# Designing an antibody Fv against a Paracoccus phasin

The target is a phasin family protein from an unclassified *Paracoccus*.

Target sequence: MTSKTTKPAAAKSAIQAGADAVQQPLAATREIAGNLGSALTDSGKAYYAGIMALGRTLGEFGRETLNEASEHLRQTMSAKNVREVAEMQAAYAQRRVDMSATHAKEFIDQAHDKSLDVIAPISGLLNKAA

Starting Fv, with heavy (H:) and light (L:) chains each numbered sequentially: VH: DVQLQESGPSLVKPSQTLSLTCSVTGDDVTDYKWSWIRKFPGNRLEYMGYVSSYGKSVYNPSLKSRISITRDTSKNQYYLDLNSVTTEDTATYYCANLMRGYWGQGTLVTVSA VL: DIVLTQSPATLSVTPGNSVSLSCRASQSVDTNLHWYQQKSHESPRLLIKFASYRMSGIPSRFSGSGSGTDFTLSINSVETEDFGMYFCQQSMTLPLTFGGGTKLEIK

A model of the two together, with the target as the first chain:
């Protein structure tokens, strides 16, 4: 008599416990997959932005170089003798060396910084999972 | 060519939130790190933090619990929110791009009852 | 945090003379040390980046030197427009930090 009532209730509890056992791992898996998808999207955005920023930086280096070359040419055209031209060329050569060294530092530092931007979403996810 | 302009209130009461806007013209706020720096009375400069090209913000640890730096790419602006201010937060606030040497004109914010 | 100590705090000079401003870091910053000028009622202006690279448009009388912990900003033949505050700033380690400044004033 009581077994019929108990069996439906026990079966309902077992079905609910089974549903919970499947739903909780699935929900956790779905959350992990969502977090990974968001992190990869953010890393992809950072990679693209970084490449574009580095490209613009190279363009700015080129513009700076052209501006300095134009100014050097203008100064050289106003020189009165060969000695002044030689002095201006020596000063410009030194400036070009300094510009090249500084441009290399800036590019390397920016590239390093953009690389950190690319990995930051992933490392944040790994820390959260720990 | 590139101009940065700070805007916001010049007087803020203690315990309130200090909110400033930096408007950038002549450059794209998404291309670089854009920073906030403040200068206290007595000429001490403090780096507050930046927002990166993809929207991540990094803060000076001394301010981390109170500071938020955000951006709006459609308006080409970025923002400073500093919570729970005290009179010690009275300073001139600058927005800047440090490596390019771009600075705003600065805005004095006084925190007073 | 890296502490930058600037000396002297105030430097009085007659225009036409040359001066040197010192910045000492509490630990090595390699060449990641930058110099700014700030005049009254103006924002800071970047003069020298990476210890020795003079920015375009900055007069050649400004020069920077040093590496590691000891850095110098030199101004040859100071002009009246050069008076104001000078700050060093390091970019080696976050948080970025500034020196306390040197005031350059007319003697």
């Amino acid at each position: 008599m009581t077994s019929k009532t108990t069996k439906p209730a026990a079966a309902k509890s077992a079905i609910q416990a089974g549903a919970d056992a499947v739903q909780q791992p699935l929900a956790a898996t779905r959350e992990i997959a969502g977090n990974l998808g968001s992190a990869l999207t953010d890393s992809g955005k950072a990679y693209y932005a970084g490449i574009m920023a580095l490209g613009r930086t190279l363009g700015e280096f080129g513009r700076e170089t052209l501006n300095e070359a134009s100014e050097h040419l203008r100064q050289t055209m106003s020189a009165k003798n060969v000695r002044e031209v030689a002095e201006m060329q020596a000063a410009y050569a030194q400036r070009r060396v300094d510009m090249s060294a500084t441009h290399a530092k800036e590019f390397i530092d920016q590239a390093h910084d953009k690389s950190l931007d690319v990995i930051a979403p992933i490392s944040g996810l790994l820390n959260k999972a720990a | 060519d590139v101009q940065l302009q700070e805007s916001g209130p010049s007087l803020v009461k203690p315990s309130q939130t200090l909110s400033l806007t930096c408007s950038v013209t002549g450059d794209d706020v998404t291309d670089y790190k854009w920073s906030w720096i403040r200068k206290f009375p007595g000429n001490r400069l403090e780096y507050m933090g930046y927002v990166s090209s993809y929207g991540k913000s990094v803060y000076n640890p001394s301010l981390k619990s109170r500071i938020s730096i955000t951006r709006d790419t459609s308006k080409n602006q970025y923002y400073l929110d500093l919570n729970s201010v005290t009179t010690e937060d009275t300073a001139t606030y600058y927005c800047a791009n440090l490596m390019r040497g771009y600075w705003g004109q600065g805005t004095l914010v006084t925190v007073s009852a | 945090d890296i502490v930058l100590t600037q000396s002297p705090a105030t430097l009085s000079v007659t225009p036409g003379n040359s001066v040197s401003l010192s910045c000492r870091a509490s630990q090595s910053v390699d060449t990641n040390l930058h110099w700014y000028q700030q005049k009254s009622h103006e924002s800071p202006r970047l003069l020298i980046k990476f210890a020795s690279y003079r920015m375009s448009g900055i007069p050649s009388r400004f020069s920077g030197s040093g590496s590691g912990t000891d850095f110098t900003l030199s101004i040859n033949s100071v002009e009246t427009e050069d008076f104001g505050m000078y700050f060093c700033q390091q970019s080696m380690t976050l948080p970025l930090t500034f020196g306390g400044g040197t005031k350059l004033e007319i003697k």

All structures and binding outcomes here are computed predictions, with no affinity measurements behind them.

## The heavy loops and the light chain's CDR-L2

The first variant combines H:Y54H in CDR-H2 with H:R100Y in CDR-H3, and is a poorer predicted binder than its parent, the starting design. In the parent, H:Tyr54 rests against target Asp117 and H:Arg100 forms a salt bridge with target Glu60 (unprefixed residues always belong to the target). The variant has no reliable pose. The smaller ring or the missing charge could be responsible, and the parent stays.

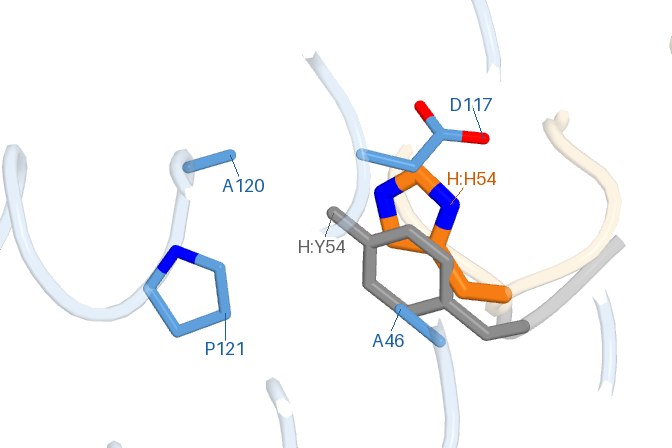
H:Y54H laid onto the parent's pose near Ala46, Asp117, Ala120 and Pro121, with the old side chain gray, the new one orange and target residues blue. Throughout, dashed lines are the polar contacts of just the one model drawn; the text counts only contacts that most of the models share.

With H:S52R in CDR-H2 and L:Y53T in CDR-L2, the Fv is expected to be a much stronger binder. H:Ser52 has no steady contact, whereas arginine forms salt bridges with Asp113 and Asp117 and hydrogen-bonds to the Asp113 backbone. A long, positive side chain suits these acids, which lie one helical turn apart. L:Tyr53 hydrogen-bonds to Glu64 and lies across Arg95, Asp98, Met99 and Thr102; the smaller threonine touches only Thr102, hydrogen-bonding to it.

Elsewhere, H:Lys33 pairs with Asp109, H:Arg100 pairs with Glu64, H:Tyr50 hydrogen-bonds to Asp113, and L:Arg54 no longer sits close to the like charge of Arg95. The credit cannot be divided between the edits, and both enter the new parent.

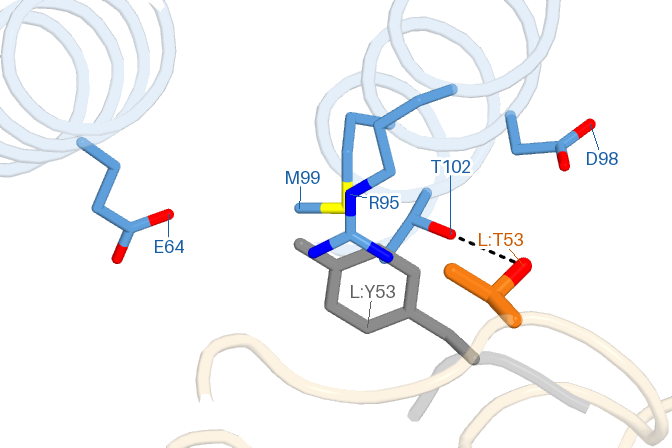
L:Y53T beside Glu64, Arg95, Asp98, Met99 and Thr102.

## Around the target's acidic stretch

H:K33R in CDR-H1 and H:M99R in CDR-H3 give a poorer predicted binder. Position H:33 trades its salt bridge with Asp109 for one with Asp113, while H:Arg52 loses both its bonds to Asp113. H:Met99 packs against Glu106, but arginine only grazes Glu106, Asp109 and Gln110. The L:Arg54 repulsion also returns. Extra arginines seem to compete for partners here, even on an acidic surface, and neither is kept.

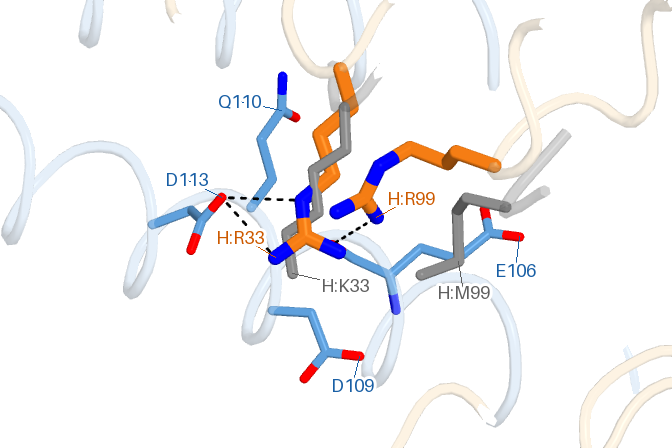
H:M99R and H:K33R with Glu106, Asp109, Gln110 and Asp113.

The CDR-H2 pair H:S53L and H:Y54D is expected to be a far weaker binder and is dropped. In the parent, H:Ser53 hydrogen-bonds to Lys114 and H:Tyr54 lies against Ala46 and Asp117. No dependable pose emerges for the variant. Leucine's side chain cannot hydrogen-bond, and aspartate would put a negative charge beside Asp117, so either edit could hurt.

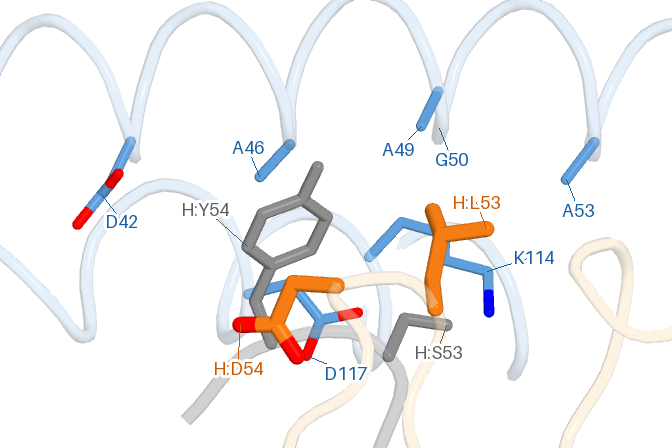
H:S53L and H:Y54D among target residues including Ala46, Lys114 and Asp117.

H:K33R returns alongside L:F50Q in CDR-L2, making a much poorer predicted binder. The parent's H:Lys33 bridges to Asp109, and its L:Phe50 packs against Thr102 and Lys105. The variant cannot be placed with confidence. Glutamine lacks the flat, nonpolar face that probably suits the carbon portions of those side chains, although H:K33R may contribute too. The parent is unchanged.

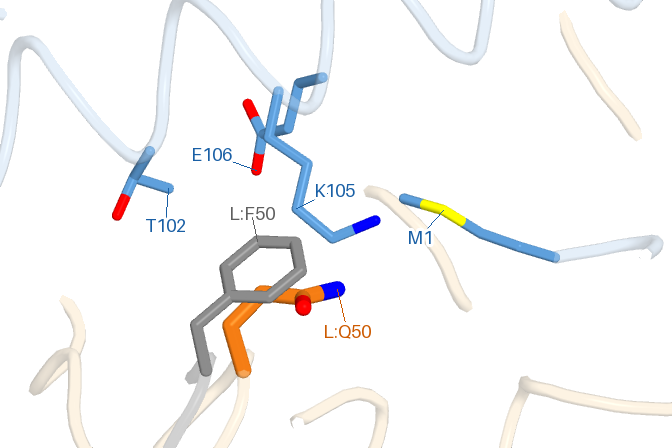
L:F50Q near Thr102, Lys105 and Glu106.

## CDR-H1 and the contacts around Thr102

Combining H:Y32W in CDR-H1 with L:R54K in CDR-L2 yields a comparable predicted binder, so the parent stays. H:Tyr32 hydrogen-bonds to Thr57 and Glu60 and touches Gln110. Tryptophan packs against Thr57 and Gln110 without those bonds, and H:Ser53 loses its bond to Lys114. Lysine at L:54 retains the backbone hydrogen bond to Arg95. The lost bonds appear dispensable, or something offsets them.

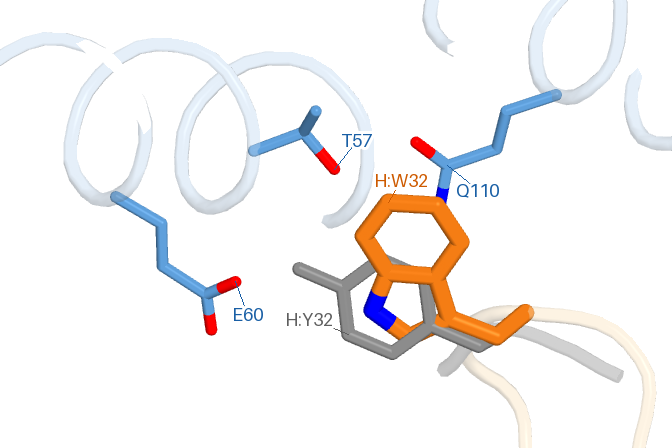
H:Y32W beside Thr57, Glu60 and Gln110.

A variant carrying H:D31Q in CDR-H1 and L:F50R is expected to be a much weaker binder. H:Asp31 normally touches Ala53 and forms a salt bridge with Arg56, which neutral glutamine cannot reproduce. Arginine at L:50 would replace the ring against Thr102 and Lys105 with a charge that Lys105 might repel. With no trustworthy pose, these remain inferences. Both edits are discarded.

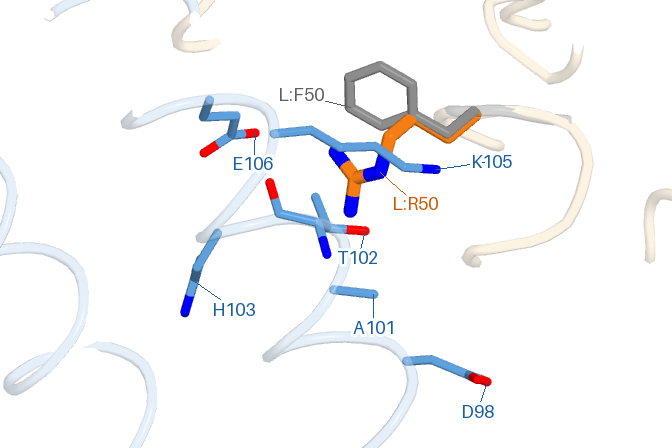
L:F50R laid onto the parent's pose, with target residues including Thr102, Lys105 and Glu106.

H:K33S together with H:R52V makes a far poorer predicted binder. These edits remove the positive charges that pair with Asp109, Asp113 and Asp117, and the model finds no convincing pose. Short, neutral side chains presumably leave that row of acids without partners. Lysine and arginine stay in the parent.

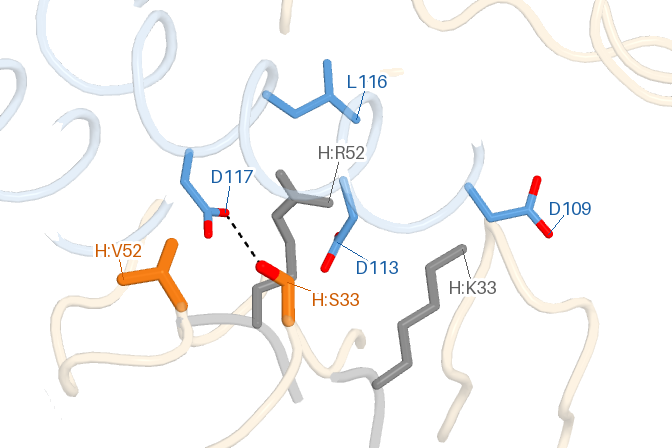
H:R52V and H:K33S facing Asp109, Asp113, Leu116 and Asp117.

Within CDR-L2, L:F50I plus L:T53A is expected to be a far weaker binder. Both original residues touch Thr102, and the variant's placement is uncertain. Isoleucine is nonpolar but branched, so it may not match the ring's packing, while alanine lacks threonine's hydrogen-bonding hydroxyl. Neither edit is carried forward.

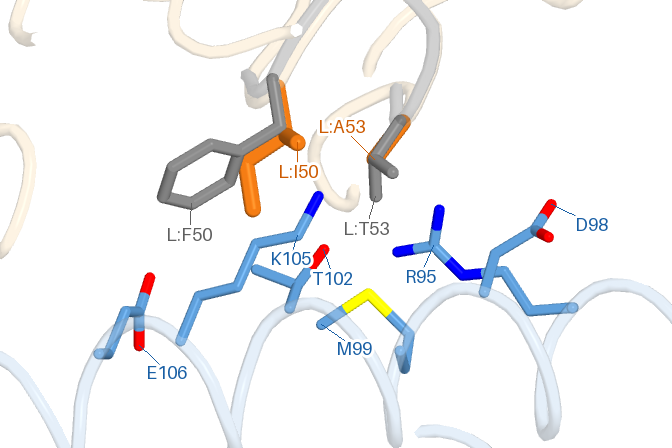
L:F50I and L:T53A laid onto the parent's pose, near Asp98, Met99, Thr102 and Lys105.

Pairing H:G55S in CDR-H2 with L:T53D also gives a much poorer predicted binder. In the parent, H:Gly55 just brushes Ala120 and L:Thr53 hydrogen-bonds to Thr102. The variant lacks a credible pose and is set aside. Serine might restrict a loop shape that glycine allows, or aspartate might be repelled by nearby Asp98.

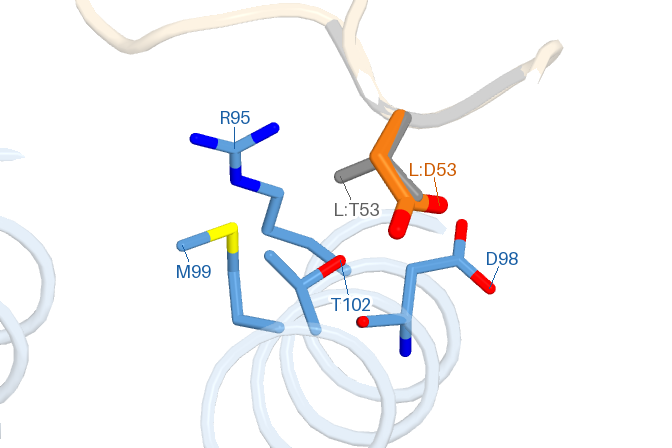
L:T53D laid onto the parent's pose beside Arg95, Asp98, Met99 and Thr102.

## The edges near Arg56 and Lys105

The CDR-H1 edits H:D28N and H:Y32L produce a better predicted binder and become part of the parent. H:Asp28 has no steady contact, and asparagine only skims Arg56. Leucine gives up tyrosine's hydrogen bonds to Thr57 and Glu60, barely reaching Gln110. H:Arg100 also loses a salt bridge with Glu106. The contacts do not explain this gain, although removing a negative charge might help against a largely acidic site.

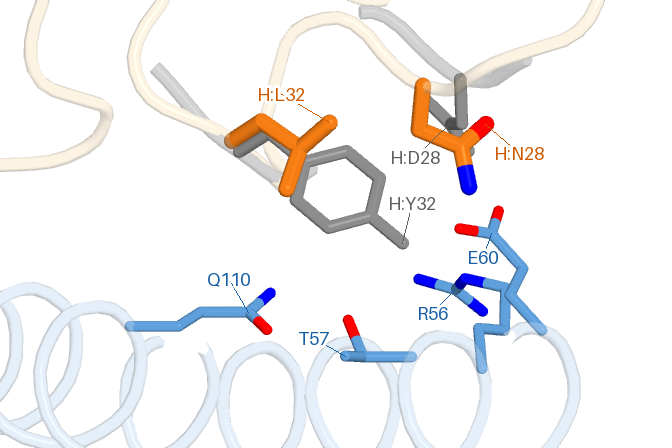
H:Y32L and H:D28N with Arg56, Thr57, Glu60 and Gln110.

With H:Y54S and the CDR-L1 edit L:T31P, the variant is expected to be a much weaker binder. The pose shifts. Where H:Tyr54 packs against Lys45, Ala46 and Asp117, serine only grazes Asp113 and Leu116. L:Thr31's hydrogen bond to Lys105 gives way to proline packing against Asp98 and Met99.

H:Lys33 loses Asp109, and H:Asp31 loses Ala53 and Gln110. Although L:Lys49 gains a salt bridge with Glu64, like charges now meet: H:Arg100 approaches Arg56 and L:Asp30 approaches Asp98. The original residues probably help hold the Fv in register, and the parent keeps them.

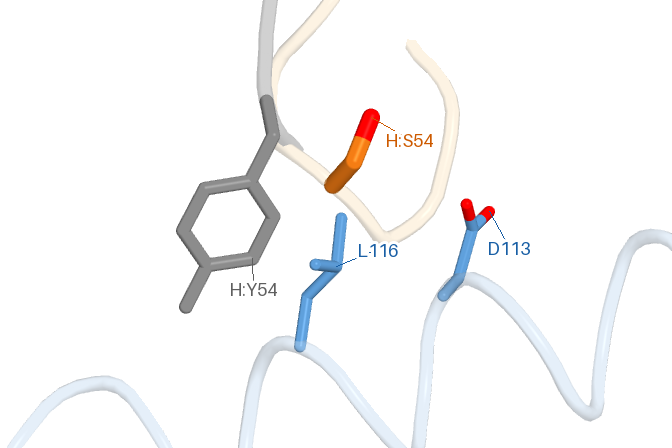
H:Y54S near Asp113 and Leu116, with the parent laid onto the variant's pose.

H:D27T and H:N28M in CDR-H1 leave an equivalent predicted binder and are not adopted. Neither residue at H:27 makes steady contact, and methionine at H:28 brushes Arg56 as asparagine does. H:Arg100 regains Glu106, while hydrogen bonds from H:Tyr50 and H:Arg52 to Asp113, and from L:Thr31 to Lys105, disappear. Removing another negative charge brings no evident benefit, so overall charge alone is a poor guide.

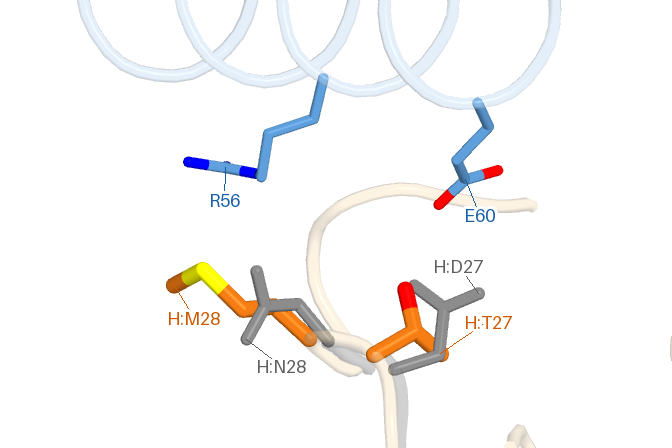
H:N28M and H:D27T near Arg56 and Glu60.

L:T31D with L:R54N is expected to be a stronger binder, and both edits are kept. Aspartate turns threonine's hydrogen bond to Lys105 into a salt bridge. Asparagine preserves the backbone hydrogen bond to Arg95 while removing a positive charge from its neighborhood. L:Thr53 loses its packing against Thr102 but keeps the hydrogen bond. Better local charge matching is a plausible explanation, though neither edit is tested alone.

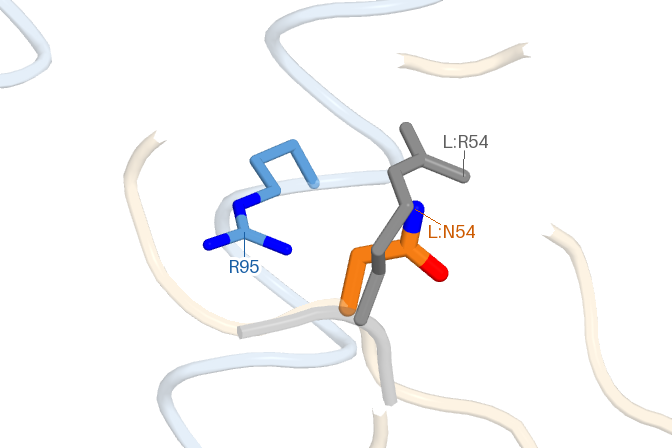
L:R54N beside Arg95.

## The whole interface

This last variant is the best overall, carrying H:D28N, H:Y32L, H:S52R, L:T31D, L:Y53T and L:R54N. It is a far better predicted binder than the starting design, with a moderately confident modelled interface.

Final sequence: VH: DVQLQESGPSLVKPSQTLSLTCSVTGDNVTDLKWSWIRKFPGNRLEYMGYVRSYGKSVYNPSLKSRISITRDTSKNQYYLDLNSVTTEDTATYYCANLMRGYWGQGTLVTVSA VL: DIVLTQSPATLSVTPGNSVSLSCRASQSVDDNLHWYQQKSHESPRLLIKFASTNMSGIPSRFSGSGSGTDFTLSINSVETEDFGMYFCQQSMTLPLTFGGGTKLEIK

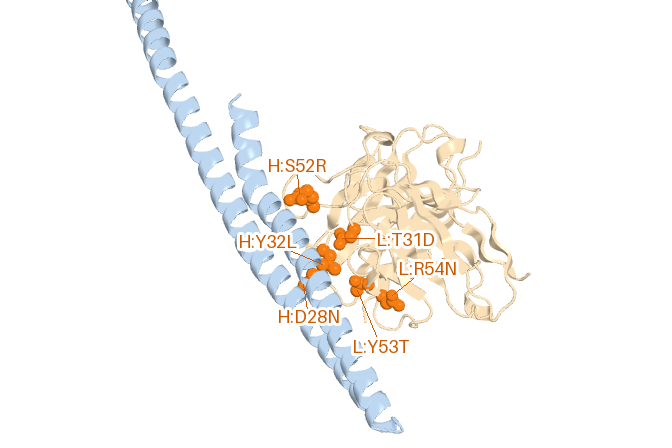
The final complex, with the target pale blue, the binder pale orange and side chains that differ from the start shown as orange spheres.

Because every variant changes two residues, preferences at single positions are inferences. The predictions favor charges placed opposite particular partners on the target's helices. On the positive side, H:Arg52 meets Asp113 and Asp117, H:Lys33 meets Asp109, and framework residue L:Lys49 meets Glu106. On the negative side, H:Asp31 meets Arg56 and L:Asp31 meets Lys105.

For packing, they favor large aromatic rings at H:Tyr54, against Lys45, Ala46 and Asp117, and at L:Phe50, against Thr102 and Lys105, along with H:Met99 against Glu106. Hydroxyl-bearing residues supply hydrogen bonds: L:Thr53 to Thr102, H:Tyr50 to Asp113 and L:Ser56 to Glu68. Neutral asparagine suits L:54, where the bond to Arg95 involves the backbone. H:27, H:28 and H:32 appear more tolerant of change.

The predictions argue against replacing the two packing rings, stripping the charges from H:33 and H:52, crowding more arginines around Asp109 and Asp113, or bringing like charges together across the interface.